# Reshaping a minibinder against a RusA family nuclease

Our target was a RusA family crossover junction endodeoxyribonuclease, a kind of enzyme that cuts four-way DNA junctions.

Target sequence: MTARIEFSVRLVAGKQRHRLDRRHARMYTPDETLRAERAIAAACREAMAEAGIQPLPFGPHEPVILTVDAYRPLPESRPKSVRSEPDTYKPDADNEAKLVMDALNGLVWADDAQVVDLHVVKHPRVRGQAERMDISIAPGWSGRKDETEEM

The site was a helix, where small alanines sat among charged side chains, together with a nearby loop. Against it lay a helical minibinder of 93 residues.

Starting binder sequence: MSKEEIIRRFKNGLKAIFQMYKNGEIDEDDADTLLSDHMERFFEKRGLTEEEVAEAFTEMALKELGDSKEAVRIMMRQLEEFLEWWRRKMARR

Every structure here was computed, and every verdict on binding was a prediction drawn from a modelled interface, with nothing measured. Each mutant was made from, and compared with, the best design so far, which we will call the reference.

## I17E/L34I

We began with binder Ile17, in helix 1, which rested against target Glu46, and binder Leu34, in helix 2, which covered target Ala42 and Ala43. The mutant was predicted to bind far worse and was dropped. It had no reliable placement on the target. An acid facing Glu46 may have been repelled, or isoleucine's branching may have fitted poorly.

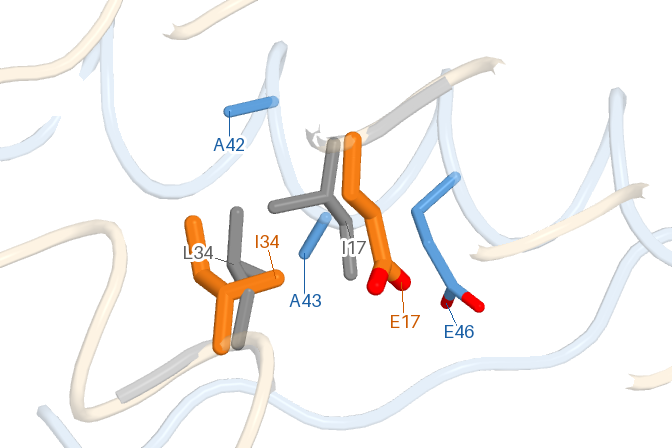
I17E/L34I laid onto the reference pose, with old side chains in gray, new ones in orange, and target Ala42, Ala43 and Glu46 in blue. Each close-up shows one of several predicted models, with close polar atoms joined by dashes; the text follows the consensus of the predictions, so the two can differ.

## G13R/D37E

Binder Gly13, in helix 1, grazed target Glu46 and Glu50, while Asp37 in helix 2 formed a salt bridge with target Arg10. Together the changes were computed to be strongly unfavorable and were discarded. Without a dependable complex to inspect, we could only suspect that arginine needed more room than glycine had left.

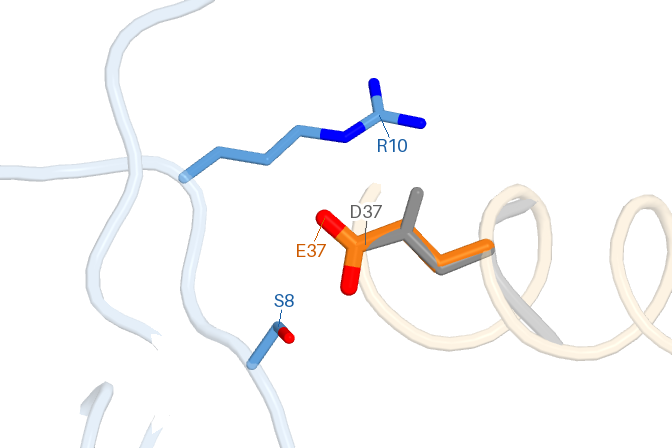
D37E laid onto the reference pose, beside target Ser8 and Arg10.

## E25H/F42S

In the binder's loop, Glu25 paired with target Arg45, and in its second helix Phe42 leaned on target Glu50. This mutant was a much poorer predicted binder, so the reference stood. Its docking was uncertain, perhaps because a charge pair and an aromatic contact were removed at once.

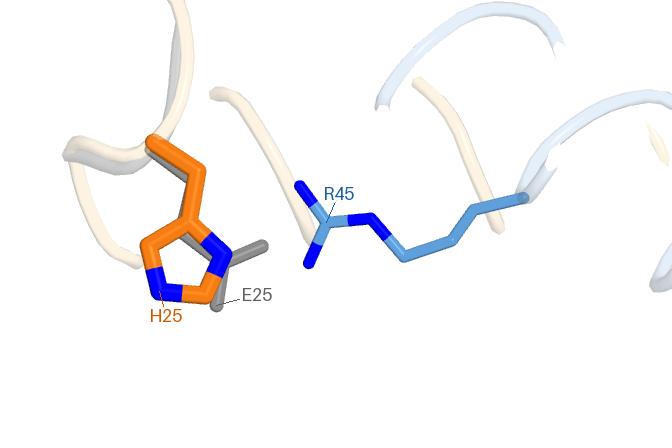
E25H laid onto the reference pose, near target Arg45.

## M20S/S68Y

Binder Met20, in helix 1, lay against target Ala42 and Arg45, whereas Ser68, in a binder loop, made no lasting contact. The mutant was predicted to bind better and became the reference.

Ser20 hydrogen-bonded to Arg45, and Tyr68 stayed off the interface. Binder Ile26 now met target Ala42 and binder Thr33 met target Arg10, although binder His38 lost its packing against target Glu50. The smaller residue at position 20 may have let the surfaces settle differently, but neither change was tested alone.

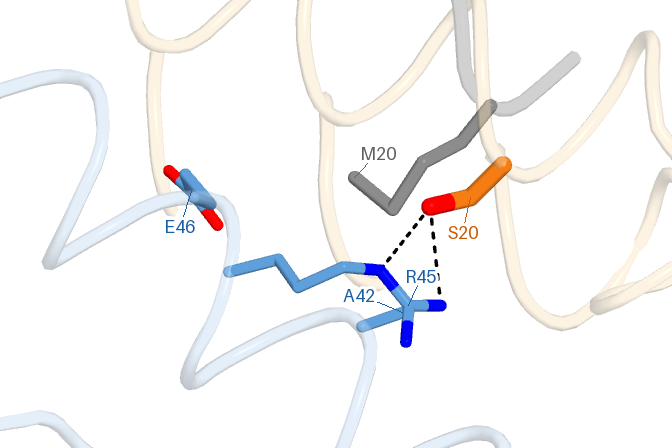
M20S with target Ala42, Arg45 and Glu46.

## D30W

Binder Asp30, in helix 2, touched target Arg35 and formed a salt bridge with it. Tryptophan here was predicted to be highly beneficial, and this mutant became the reference.

Trp30 still touched Arg35 and also reached target Val9, Leu11 and Ala39. Covering that nonpolar patch with a broad ring probably outweighed the lost salt bridge, since exposed charge pairs must compete with water.

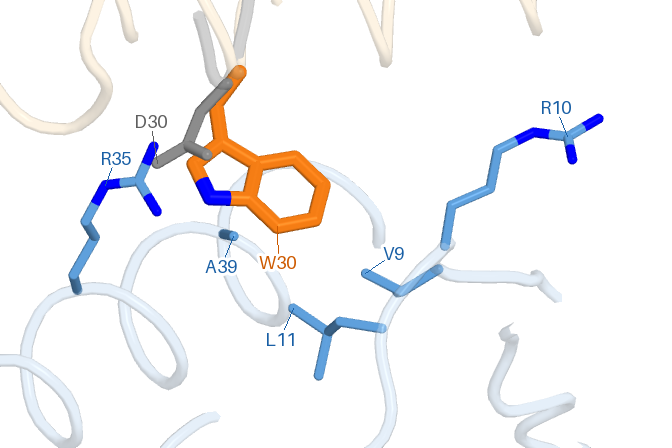
D30W with target Val9, Arg10, Leu11, Arg35 and Ala39.

## R41N/F42P

Further along helix 2, binder Arg41 formed salt bridges with target Glu46 and Glu50, and its neighbour Phe42 rested on Glu50. By the model, the mutant was far less likely to bind, and it was set aside. No trustworthy pose emerged. Asparagine lacks the positive charge and proline disrupts helices, so either could have been responsible.

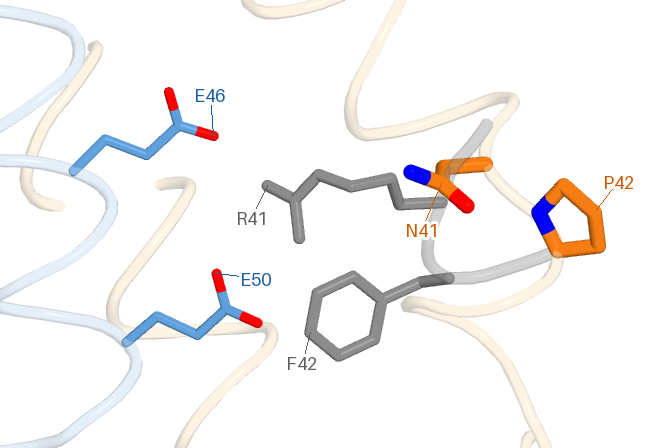
R41N/F42P laid onto the reference pose, with target Glu46 and Glu50.

## D27E/R41Q

Asp27, in the binder's loop, paired with target Arg35, as binder Arg41 did with target Glu46 and Glu50. These changes were predicted to be strongly deleterious and were not kept. The complex was unresolved. Neutralizing position 41 was a plausible cause, shared with the previous mutant, though the longer acid at 27 may also have mattered.

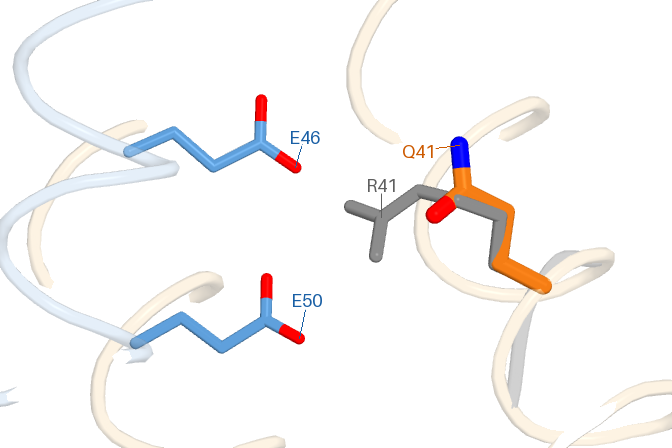
R41Q laid onto the reference pose, with target Glu46 and Glu50.

## S20W/G24E

Binder Ser20 hydrogen-bonded to target Arg45, and Gly24 in the following loop just brushed target Arg38. The result was a far poorer predicted binder, leaving the reference in place. It could not be docked with confidence. Tryptophan may have crowded the target helix, or the loop may have needed glycine's flexibility.

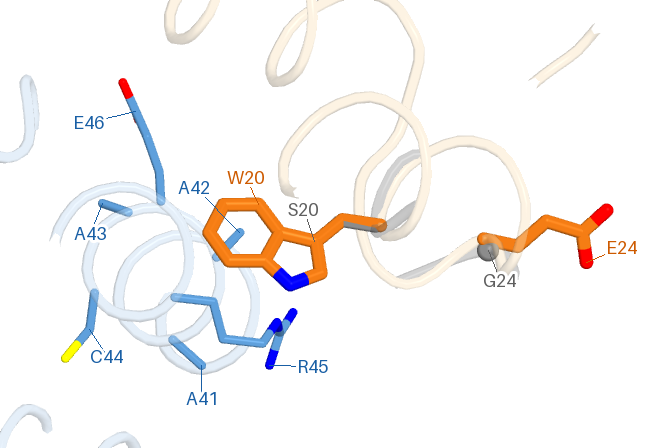
S20W/G24E laid onto the reference pose, along target Ala41 through Glu46.

## A16R

Binder Ala16, in helix 1, lightly touched target Arg45, Glu46 and Ala49. This single change was computed to be very unfavorable and was dropped. The binder found no convincing position. Arginine may have been too large for the gap, or repelled by Arg45.

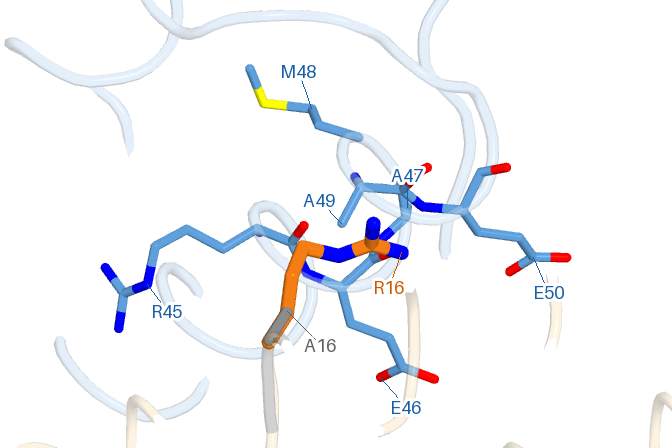
A16R laid onto the reference pose, along target Arg45 through Glu50.

## S20W/L34Y

Here the changes fell on binder Ser20, the partner of target Arg45, and binder Leu34, over target Ala42 and Ala43. The mutant was predicted to bind much worse and was discarded. No clear binding mode remained, possibly because large rings could not fit so close to the target helix.

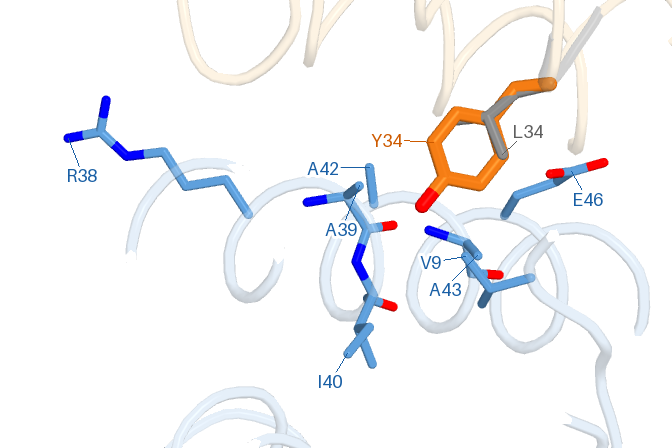
L34Y laid onto the reference pose, with target residues including Ala39, Ala42 and Ala43.

## R9P/E25P

Binder Arg9, in helix 1, grazed target Glu50, and binder Glu25 by now only skimmed target Arg38 and Arg45. The prolines were predicted to be severely deleterious, and the reference held. The pose was unreliable. Such faint contacts explained little, so a distorted binder backbone seemed the likelier cause.

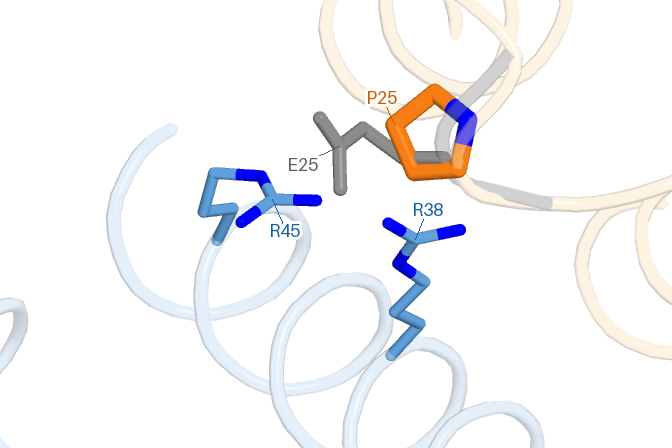
E25P laid onto the reference pose, near target Arg38 and Arg45.

## D37E

Binder Asp37, which packed against target Arg10 in a salt bridge, was now changed alone. The change was predicted to be roughly neutral and was not carried forward.

Glu37 kept the same hold on Arg10, although binder Arg41 lost its bridge to target Glu50. Either acid apparently served. That cast suspicion on G13R in the earlier pair, though the reference had since changed.

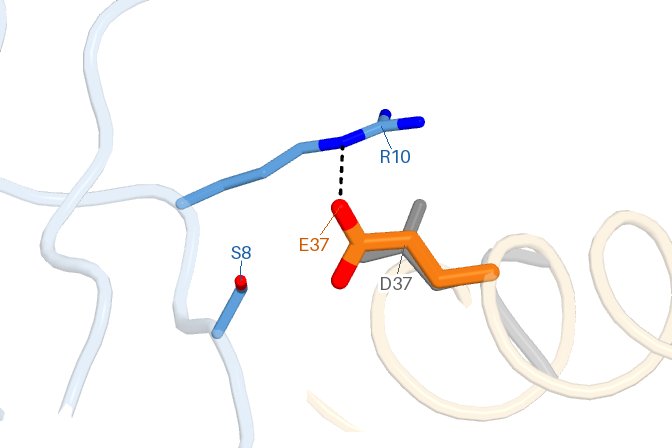
D37E with target Ser8 and Arg10.

## A16Q/F42L

Binder Ala16 sat at the fringe of target Arg45, Glu46 and Ala49, and binder Phe42 lay on target Glu50. The model rated this mutant much less likely to bind, and it was dropped. Its placement was doubtful. Crowding at position 16 would fit both glutamine and arginine, but the lost phenyl ring could also have contributed.

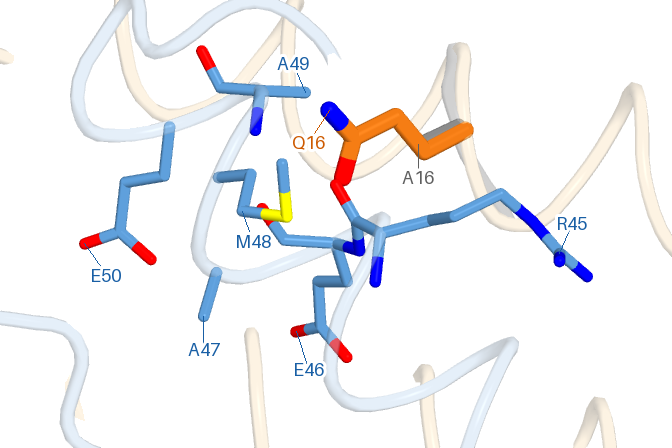
A16Q laid onto the reference pose, along target Arg45 through Glu50.

## E25L/D27S

Back in the binder's loop, Glu25 brushed target Arg38 and Arg45, and Asp27 paired with target Arg35. Removing both acids was computed to be strongly unfavorable, so they stayed.

Leu25 remained marginal, and Ser27 made no stable contact. Binder Ser20 also lost its hydrogen bond to Arg45, and binder Trp30 its packing on Arg35. The loop's negative charge may therefore have helped seat its neighbours against these arginines.

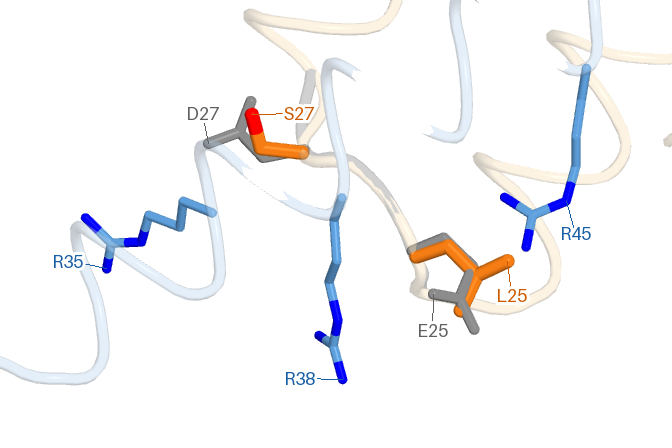
E25L/D27S with target Arg35, Arg38 and Arg45.

## W30Q/H38K

Binder Trp30 covered target Val9, Leu11, Arg35 and Ala39, while His38, also in helix 2, touched and hydrogen-bonded to target Glu46. The mutant was predicted to bind worse and was not kept.

Gln30 lay against Arg35 and hydrogen-bonded to its backbone, but left the nonpolar patch. Lys38 formed salt bridges with target Glu46 and Glu50, and the binder's own Arg46 also paired with Glu50. The new polar contacts seemingly could not repay the loss of the ring.

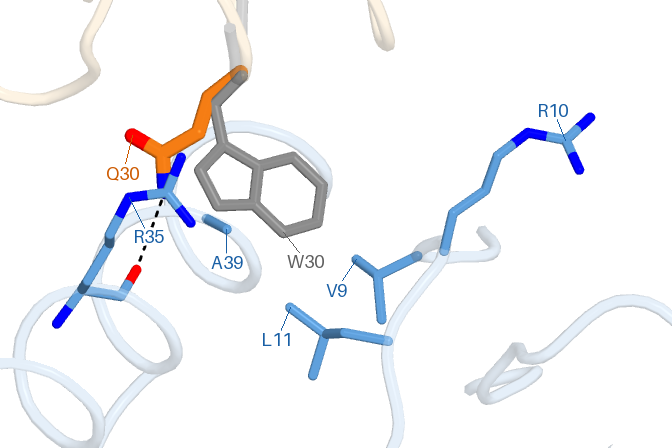
W30Q with target Val9, Arg10, Leu11, Arg35 and Ala39.

## F43M/E70R

Neither binder Phe43, in helix 2, nor binder Glu70, in helix 4, touched the target consistently. This mutant was a better predicted binder and became the reference. Met43 and Arg70 made no steady contact either, so the contacts did not explain the gain. Internal packing or overall charge might have played a part.

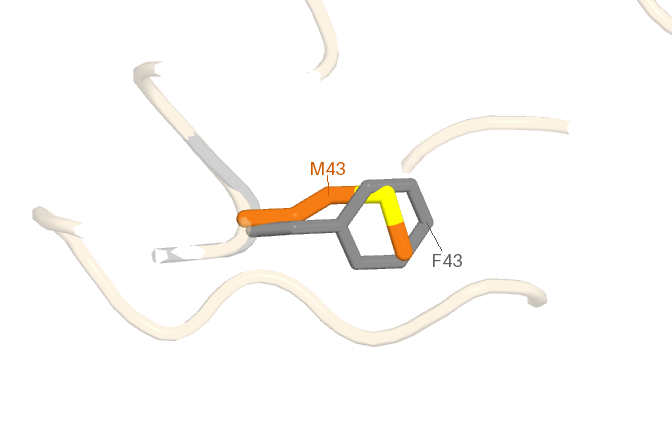
F43M, with no target residue close enough to be drawn.

## W30Y

In this reference, binder Trp30 spanned target Val9, Arg10, Leu11, Arg35 and Ala39. Tyrosine was predicted to be highly deleterious, and tryptophan stayed. Tyr30 reached only Val9 and Ala39. Taken with aspartate and glutamine, this suggested that the patch needed tryptophan's breadth, and that being aromatic was not enough.

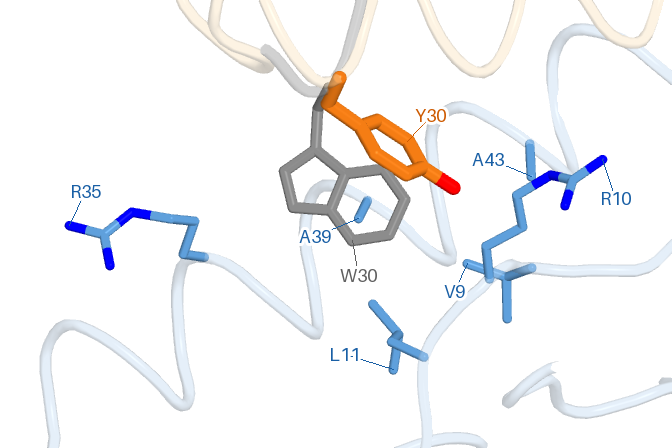
W30Y with target Val9, Arg10, Leu11, Arg35, Ala39 and Ala43.

## R9L

Binder Arg9 by now rested against target Glu50. With leucine there, the mutant was predicted to bind far worse and was discarded. Leu9 still touched Glu50, so packing offered no clear explanation. Losing a positive charge near that acid may have mattered, even without a salt bridge.

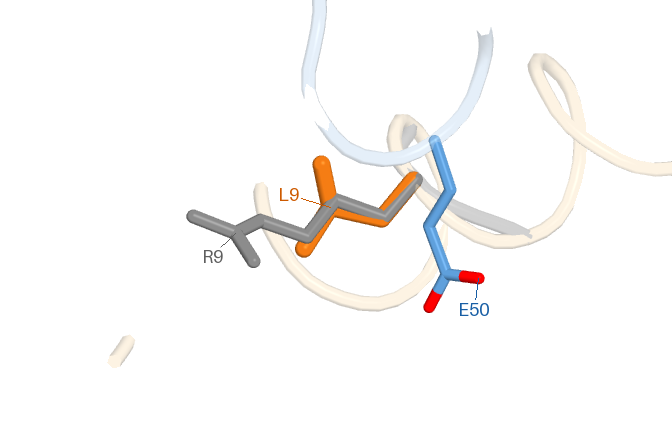
R9L near target Glu50, with the reference binder laid onto the mutant's pose.

## The resulting design

The overall best carried M20S/D30W/F43M/S68Y/E70R. It was predicted to bind far better than the start, through a confidently modelled interface.

Final binder sequence: MSKEEIIRRFKNGLKAIFQSYKNGEIDEDWADTLLSDHMERFMEKRGLTEEEVAEAFTEMALKELGDYKRAVRIMMRQLEEFLEWWRRKMARR

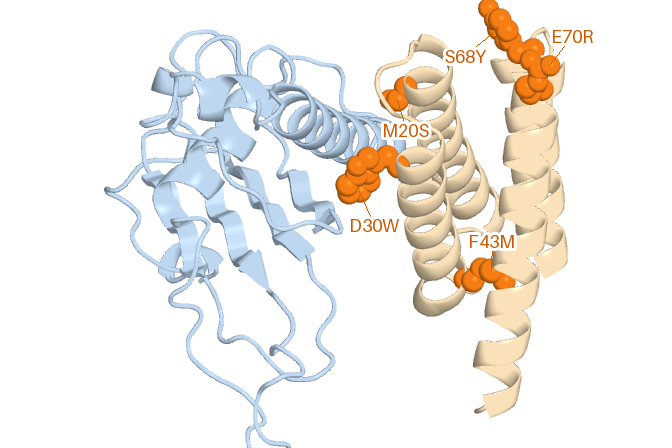
The whole final complex, with the target in pale blue, the binder in pale orange, and side chains that differ from the start as orange spheres.

So what did this target want? Most clearly, the predictions favored tryptophan at binder position 30, spread over target Val9, Leu11 and Ala39. Along the target helix, the preferred design had a small hydrogen-bonding serine at 20 and nonpolar Ile17, Ile26, Leu34 and Phe42, though none of these was tested alone.

The predictions also favored matching charges, largely on the evidence of paired changes. Binder Glu25 and Asp27 faced target Arg38 and Arg35, and either acid at binder position 37 suited target Arg10. Binder Arg9, His38 and Arg41 lined the acidic stretch at target Glu46 and Glu50.

By the same predictions, the things to avoid were a smaller side chain at binder position 30, leucine at 9 and long side chains at 16. Less certainly, they argued against bulk at 13, 20 or 34, prolines in the binding helices or loop, and neutralizing the acidic loop or Arg41.